The target is CbpM, a putative chaperone-modulator protein from Legionella geestiana. Its site is a mostly helical surface, rich in leucine and methionine, with charged residues and a short loop alongside.

Target sequence: MKDEQNTLTGEQYFSLTLTEVCGSFGVTNSVILEMVEEGIVNAGTGQASEWVFDAIAITRIRTALHLHRDLGVNWAGAALALELLEELRIMRRQMSNPG

Starting 74-residue minibinder: MSEEEIYIAYLKVLGIIAMGMKGDDKDPVREAREKLDKDPENVEEFLEDVLEEEGIDPEILEKPREFVEEHLDD

A model of the two together, with the target as the first chain:
Amino acid sequence: MKDEQNTLTGEQYFSLTLTEVCGSFGVTNSVILEMVEEGIVNAGTGQASEWVFDAIAITRIRTALHLHRDLGVNWAGAALALELLEELRIMRRQMSNPG
Amino acid sequence: MSEEEIYIAYLKVLGIIAMGMKGDDKDPVREAREKLDKDPENVEEFLEDVLEEEGIDPEILEKPREFVEEHLDD
Repeated sequence: MKDEQNTLTGEQYFSLTLTEVCGSFGVTNSVILEMVEEGIVNAGTGQASEWVFDAIAITRIRTALHLHRDLGVNWAGAALALELLEELRIMRRQMSNPG
Repeated sequence: MSEEEIYIAYLKVLGIIAMGMKGDDKDPVREAREKLDKDPENVEEFLEDVLEEEGIDPEILEKPREFVEEHLDD
């Protein structure tokens, strides 16, 4: 019997349902629905009960919650800030490698 | 590519975070997104206008700066 799922660190196997995301972050369904609506995360098509969120989505949710809860950034600001932050990370990584 | 481009990108993030901290009104952020889409190369003037127009206190940028640096060090 293999109930130890040591693949939890793998991005493709590590996914959560909407209910699990809400429980993990202590938020309501409506908060996640706003994030989907603002483009912070993609939930795919279909009913909300069928949505799954992979590690990338979970990281974006965590970062957006940090912006919203800790800094008071509205969701539109959080969505754009995430896009710009990713661009910044890519540019900075390219510069720091030449050394 | 250049250090100036990285600095401008950093200012973009700080400015948007600060603008989003001005309350639940999403219109200023949506207008900023449209401006960035229209003229991505002239961002320094955009950020200066945004920061001056909104009257943002430099101390308000302390937490946004800490946030960005924490997420860049990961």

All structures and binding outcomes here are computed, not measured. Each step mutates the working design, the best binder so far; mutated residues are the binder's, and the residues they touch are the target's.

## Step 1: E5A

E5, in helix 1, grazes M91. What does E5A do?

Result: Predicted binding is essentially unchanged, so the working design stays. A5 still grazes M91, and binder K63 and F67 gain contact with L71. The glutamate seems dispensable.

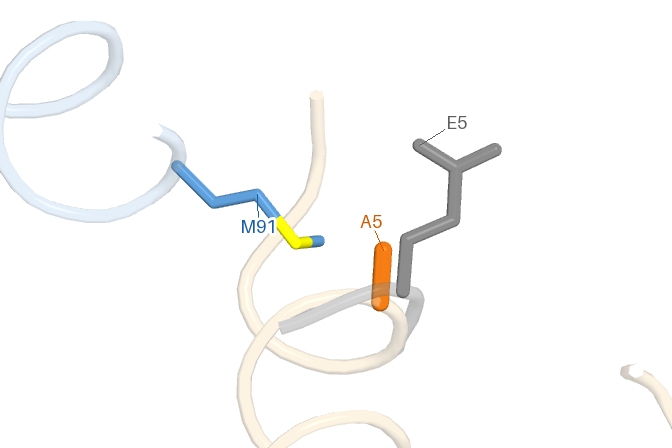
E5A beside target M91, with the old side chain gray, the new one orange and target residues blue. Each close-up shows one of several predicted models, with close polar atoms joined by dashes; the text follows the consensus of the predictions, so the two can differ.

## Step 2: K26T, F67Y, V68L

K26 in helix 2 pairs with E38 and touches A76. In helix 4, F67 lies against T63, H66 and L67, while V68 brushes L85 and L88. How do K26T, F67Y and V68L fare?

Result: They are predicted to impair binding greatly, and no reliable pose emerges. Losing a salt bridge or burying a hydroxyl could be responsible.

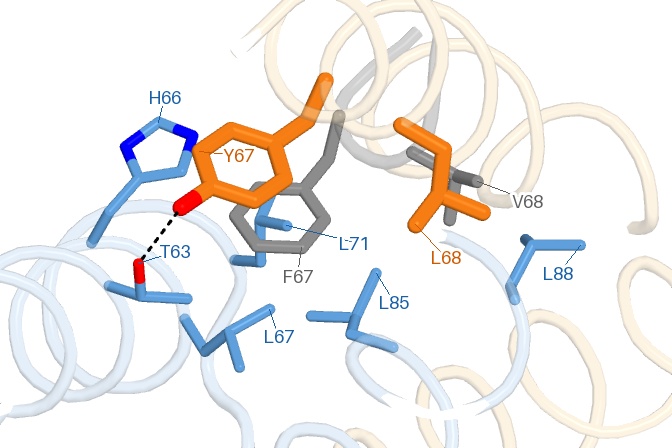
F67Y and V68L near target T63, H66, L67, L85 and L88.

## Step 3: I17V

I17, in helix 1, rests on L67. What follows from I17V?

Result: This mutation is predicted to impair binding. V17 still meets L67, and binder K63 and H71 gain contacts, but the smaller valine may fill the hydrophobic space less well.

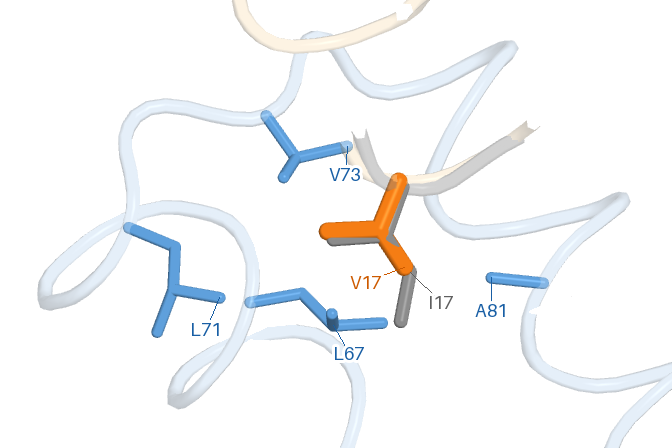
I17V among target L67, L71, V73 and A81.

## Step 4: V29A

V29, in helix 2, sits against A76, G77 and L80. What does V29A change?

Result: The model predicts impaired binding. A29 only skims G77 and L80, suggesting that a methyl group is too short for this patch.

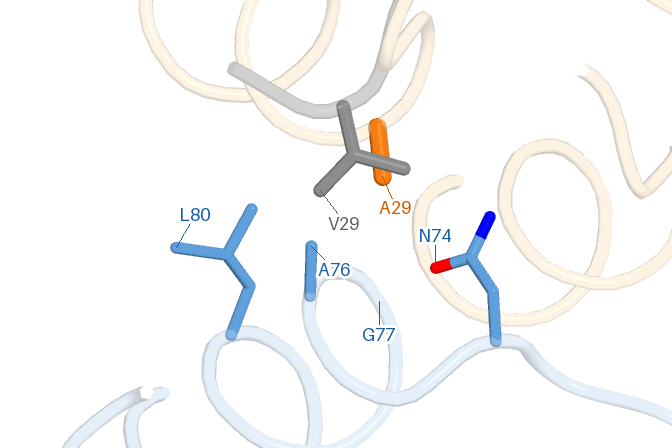
V29A facing target A76, G77 and L80.

## Step 5: G20S, L36F

G20, in helix 1, hydrogen-bonds through its backbone to N74; L36, in helix 2, has no lasting target contact. What comes of G20S with L36F?

Result: The pair is predicted to impair binding severely. S20 touches V73 and G77 but keeps only the bond to N74's backbone, F36 stays off the target, and binder R33 loses its salt bridge to E83. Serine may crowd the target loop, though F36 could also disturb the fold.

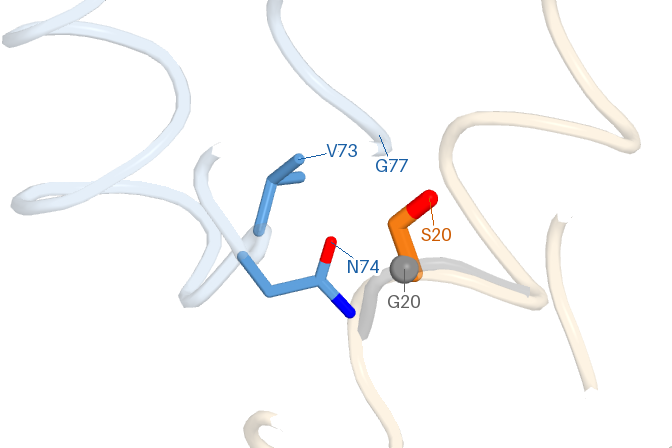
G20S beside target V73, N74 and G77.

## Step 6: R33E, V68S

R33, in helix 2, lies on L80 and pairs with E83, while V68 brushes L85 and L88. How do R33E and V68S affect binding?

Result: A large impairment is predicted, with no dependable pose. E33 probably repels target E83, and serine may suit the leucines poorly.

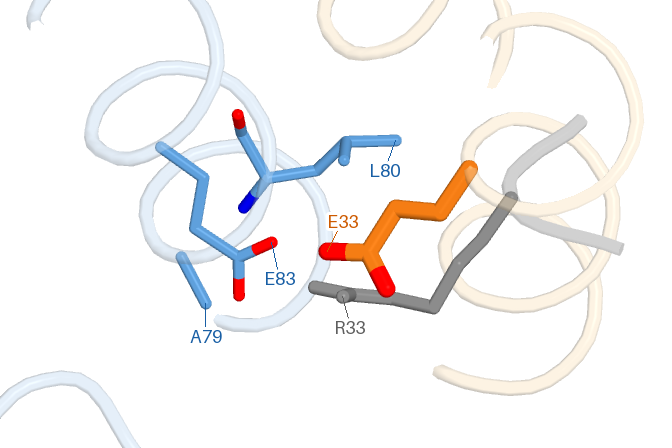
R33E, overlaid on the earlier pose, near target L80 and E83.

## Step 7: I6Y, G20W

I6, in helix 1, contacts M91, R92 and M95; G20 bonds to N74. What happens with I6Y and G20W?

Result: Together they are predicted to impair binding greatly, leaving the binder's placement uncertain. Either ring may be too bulky, especially where glycine approached the loop.

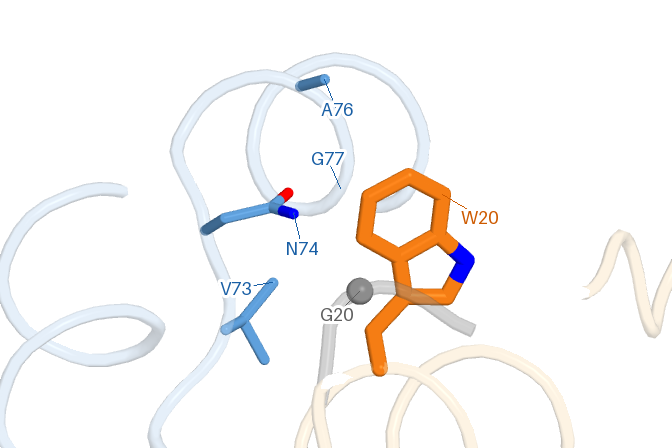
G20W near target V73, N74, A76 and G77.

## Step 8: M21W, F67S

M21, in helix 1, lightly touches L71, G72 and V73; F67 covers T63, H66 and L67. What do M21W and F67S do?

Result: Predicted binding is severely impaired, and no pose is trustworthy. Serine likely gives up the ring's packing, while tryptophan may crowd the loop.

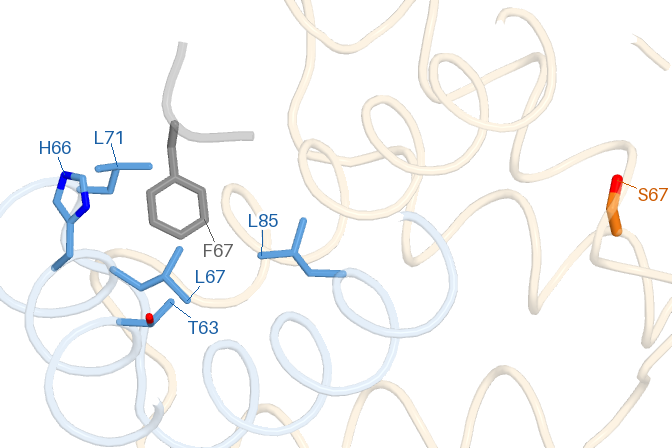
F67S, overlaid on the earlier pose, near target T63, H66 and L67.

## Step 9: M21H, H71Y

M21 skims the target loop. H71, in helix 4, touches L85 and bonds through its backbone to R89. How do M21H and H71Y fare?

Result: They are predicted to impair binding. H21 bonds to L71's backbone and touches G72; Y71 adds packing against T63 and R89, while binder F67 loses T63. The contacts, mostly gains, do not clearly explain this.

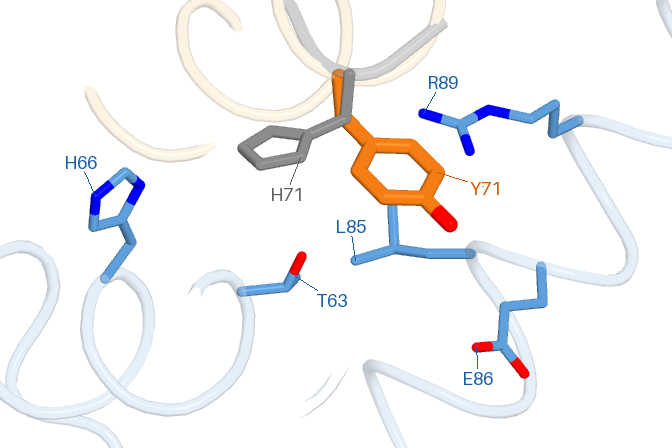
H71Y among target T63, L85 and R89.

## Step 10: S2T, P64V, H71V

S2, near the N-terminus, has no regular partner. In helix 4, P64 touches L71, and H71 meets L85 and R89. What follows from S2T, P64V and H71V?

Result: The trio is predicted to improve binding and enters the working design. T2 grazes M95 and both valines keep the old contacts. Binder V13 and V68 now engage L85, and F67 engages L71, though I16 leaves A81. Hydrophobic packing may be snugger, but no single mutation can be credited.

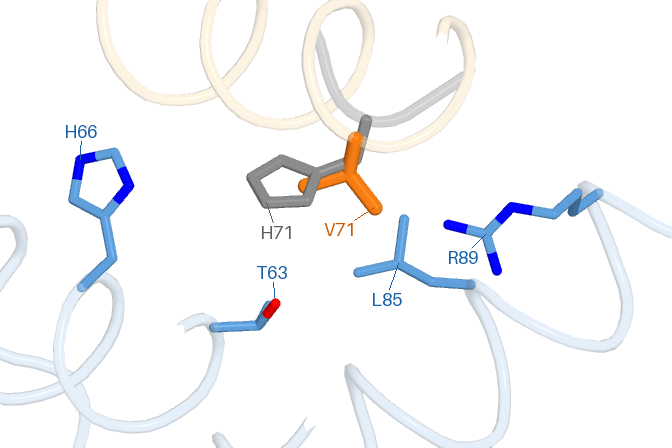
H71V near target L85 and R89.

## Step 11: M1P

The N-terminal M1 rests on M91. What does M1P do?

Result: It is predicted to improve binding and is carried forward. P1 keeps M91 and adds Q94, perhaps because its rigid ring steadies the chain's end.

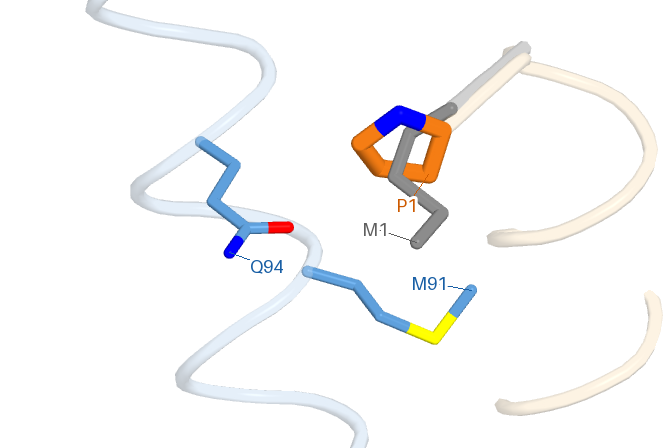
M1P beside target M91 and Q94.

## Step 12: K12I

K12, in helix 1, lies against L84. How does K12I fare?

Result: The prediction is greatly impaired binding, without a settled pose. Lysine's flexible chain may cover the leucine while keeping its charge in water, a fit branched isoleucine cannot copy.

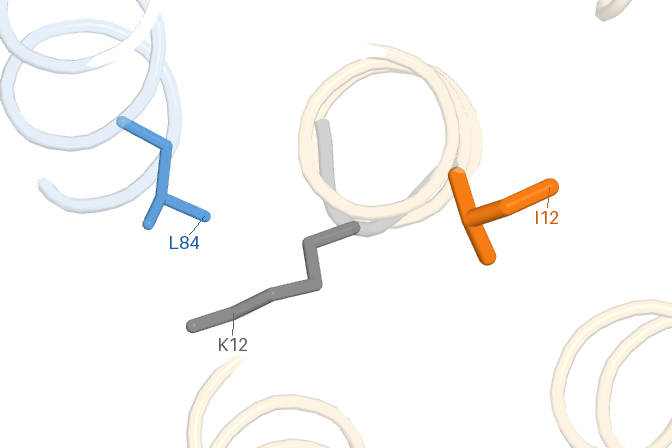
K12I, overlaid on the earlier pose, beside target L84.

## Step 13: L72H

L72, in helix 4, nestles against L88, R89 and R92. What comes of L72H?

Result: This mutation is predicted to impair binding sharply. H72 retains only R92, and binder V71 loses its backbone bond to R89. A polar ring seems a poor substitute for leucine here.

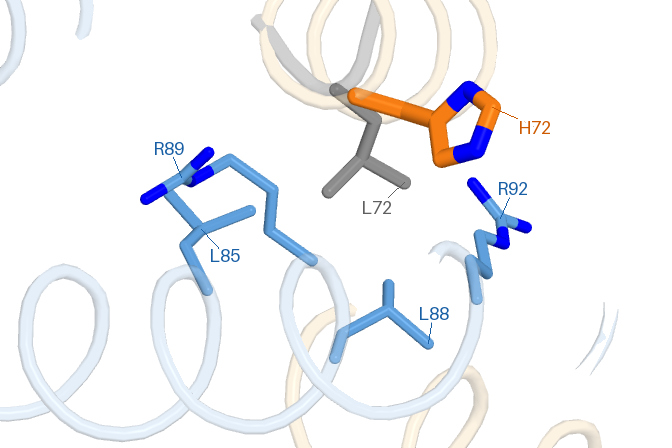
L72H among target L88, R89 and R92.

## Step 14: E5H

E5 still just reaches M91. What happens with E5H?

Result: Histidine is predicted to impair binding. H5 grazes M91 just as the tolerated alanine did, so the contacts offer no explanation.

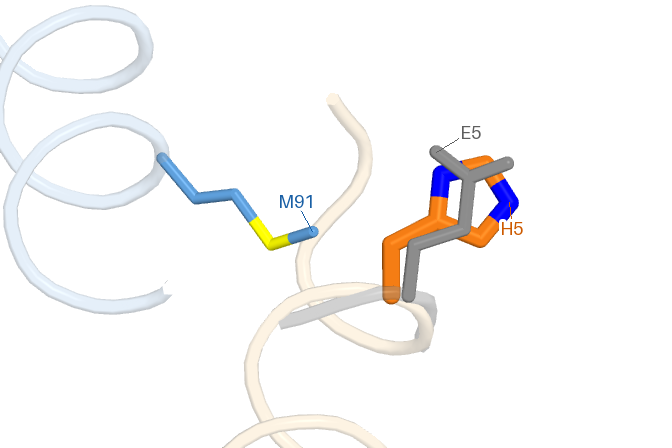
E5H beside target M91.

## Step 15: I6M, I16V

In helix 1, I6 meets M91, R92 and M95, and I16 meets L80 and L84. What do I6M and I16V change?

Result: They are predicted to impair binding greatly. M6 adds L88 and V16 adds G77 and A81, while binder R33 loses L84. The isoleucines' shape may matter more than a wider spread of contacts.

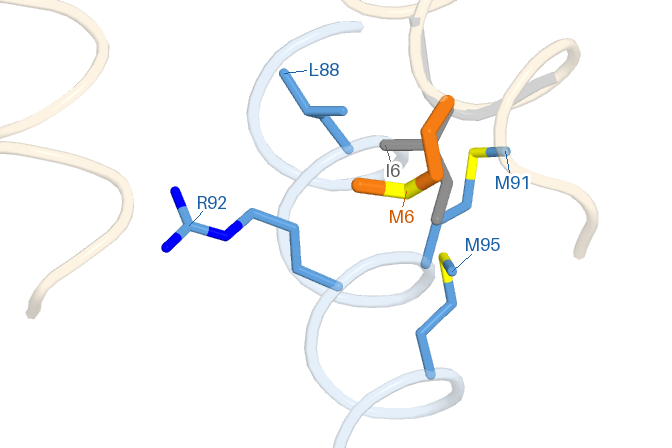
I6M among target L88, M91, R92 and M95.

## Step 16: E5M, M21A

E5 grazes M91, and M21 now sits against L71 and V73. How do E5M and M21A fare?

Result: Severe impairment of binding is predicted. M5 settles on M91, but A21 only brushes G72, and binder G20, G23 and D25 lose backbone bonds to N74. M21 may help hold that network in place.

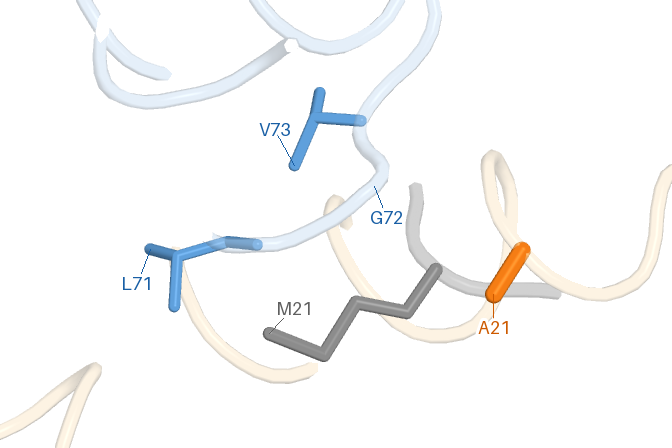
M21A near target L71, G72 and V73.

## Step 17: D27E, D74Q

D27, in helix 2, has no persistent target contact; the C-terminal D74 brushes R89. What follows from D27E and D74Q?

Result: The pair is predicted to improve binding and is kept. E27 stays off the target and Q74 only skims T59, T63 and R89, leaving the gain unexplained.

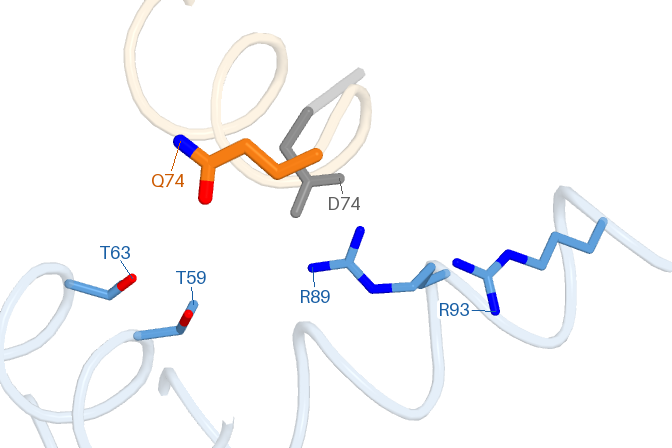
D74Q near target T59, T63 and R89.

## What the target wants

The best design carries M1P, S2T, D27E, P64V, H71V and D74Q, which together are predicted to improve binding greatly over the start, with a confidently modelled interface.

Final sequence: PTEEEIYIAYLKVLGIIAMGMKGDDKEPVREAREKLDKDPENVEEFLEDVLEEEGIDPEILEKVREFVEEVLDQ

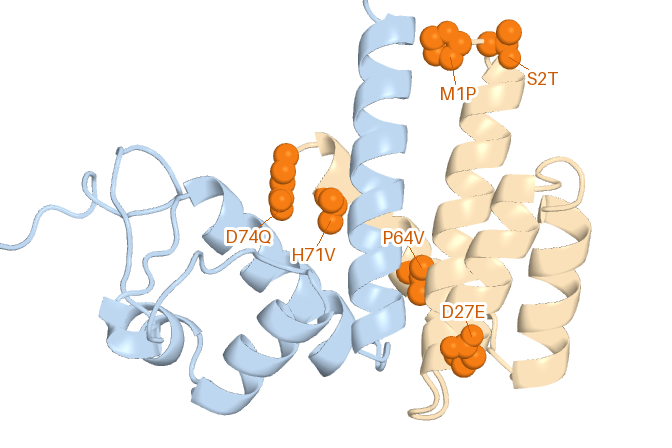
The final complex, with the target pale blue, the binder pale orange and changed side chains as orange spheres.

The predictions favor closely fitted hydrophobic side chains: binder I6 against M91 and M95, V13 and I16 against L84, I17 and F67 against L67, V29 against L80, and L72 against L88. They also favor proline at binder position 1 and, as part of a joint change, valines at 64 and 71.

At the target loop, they favor binder G20 and G23 bonding to N74, with M21 alongside. Binder K26, R30 and R33 supply positive charge opposite target E34, E38, E83 and E87, while binder E69 pairs with R92.

They disfavor shrinking binder I17 or V29, isoleucine at 12, and histidine at 5 or 72. Adding a side chain at 20, reversing the charge at 33, and replacing I6, M21 or F67 also look unfavorable, though these were tried only alongside other mutations.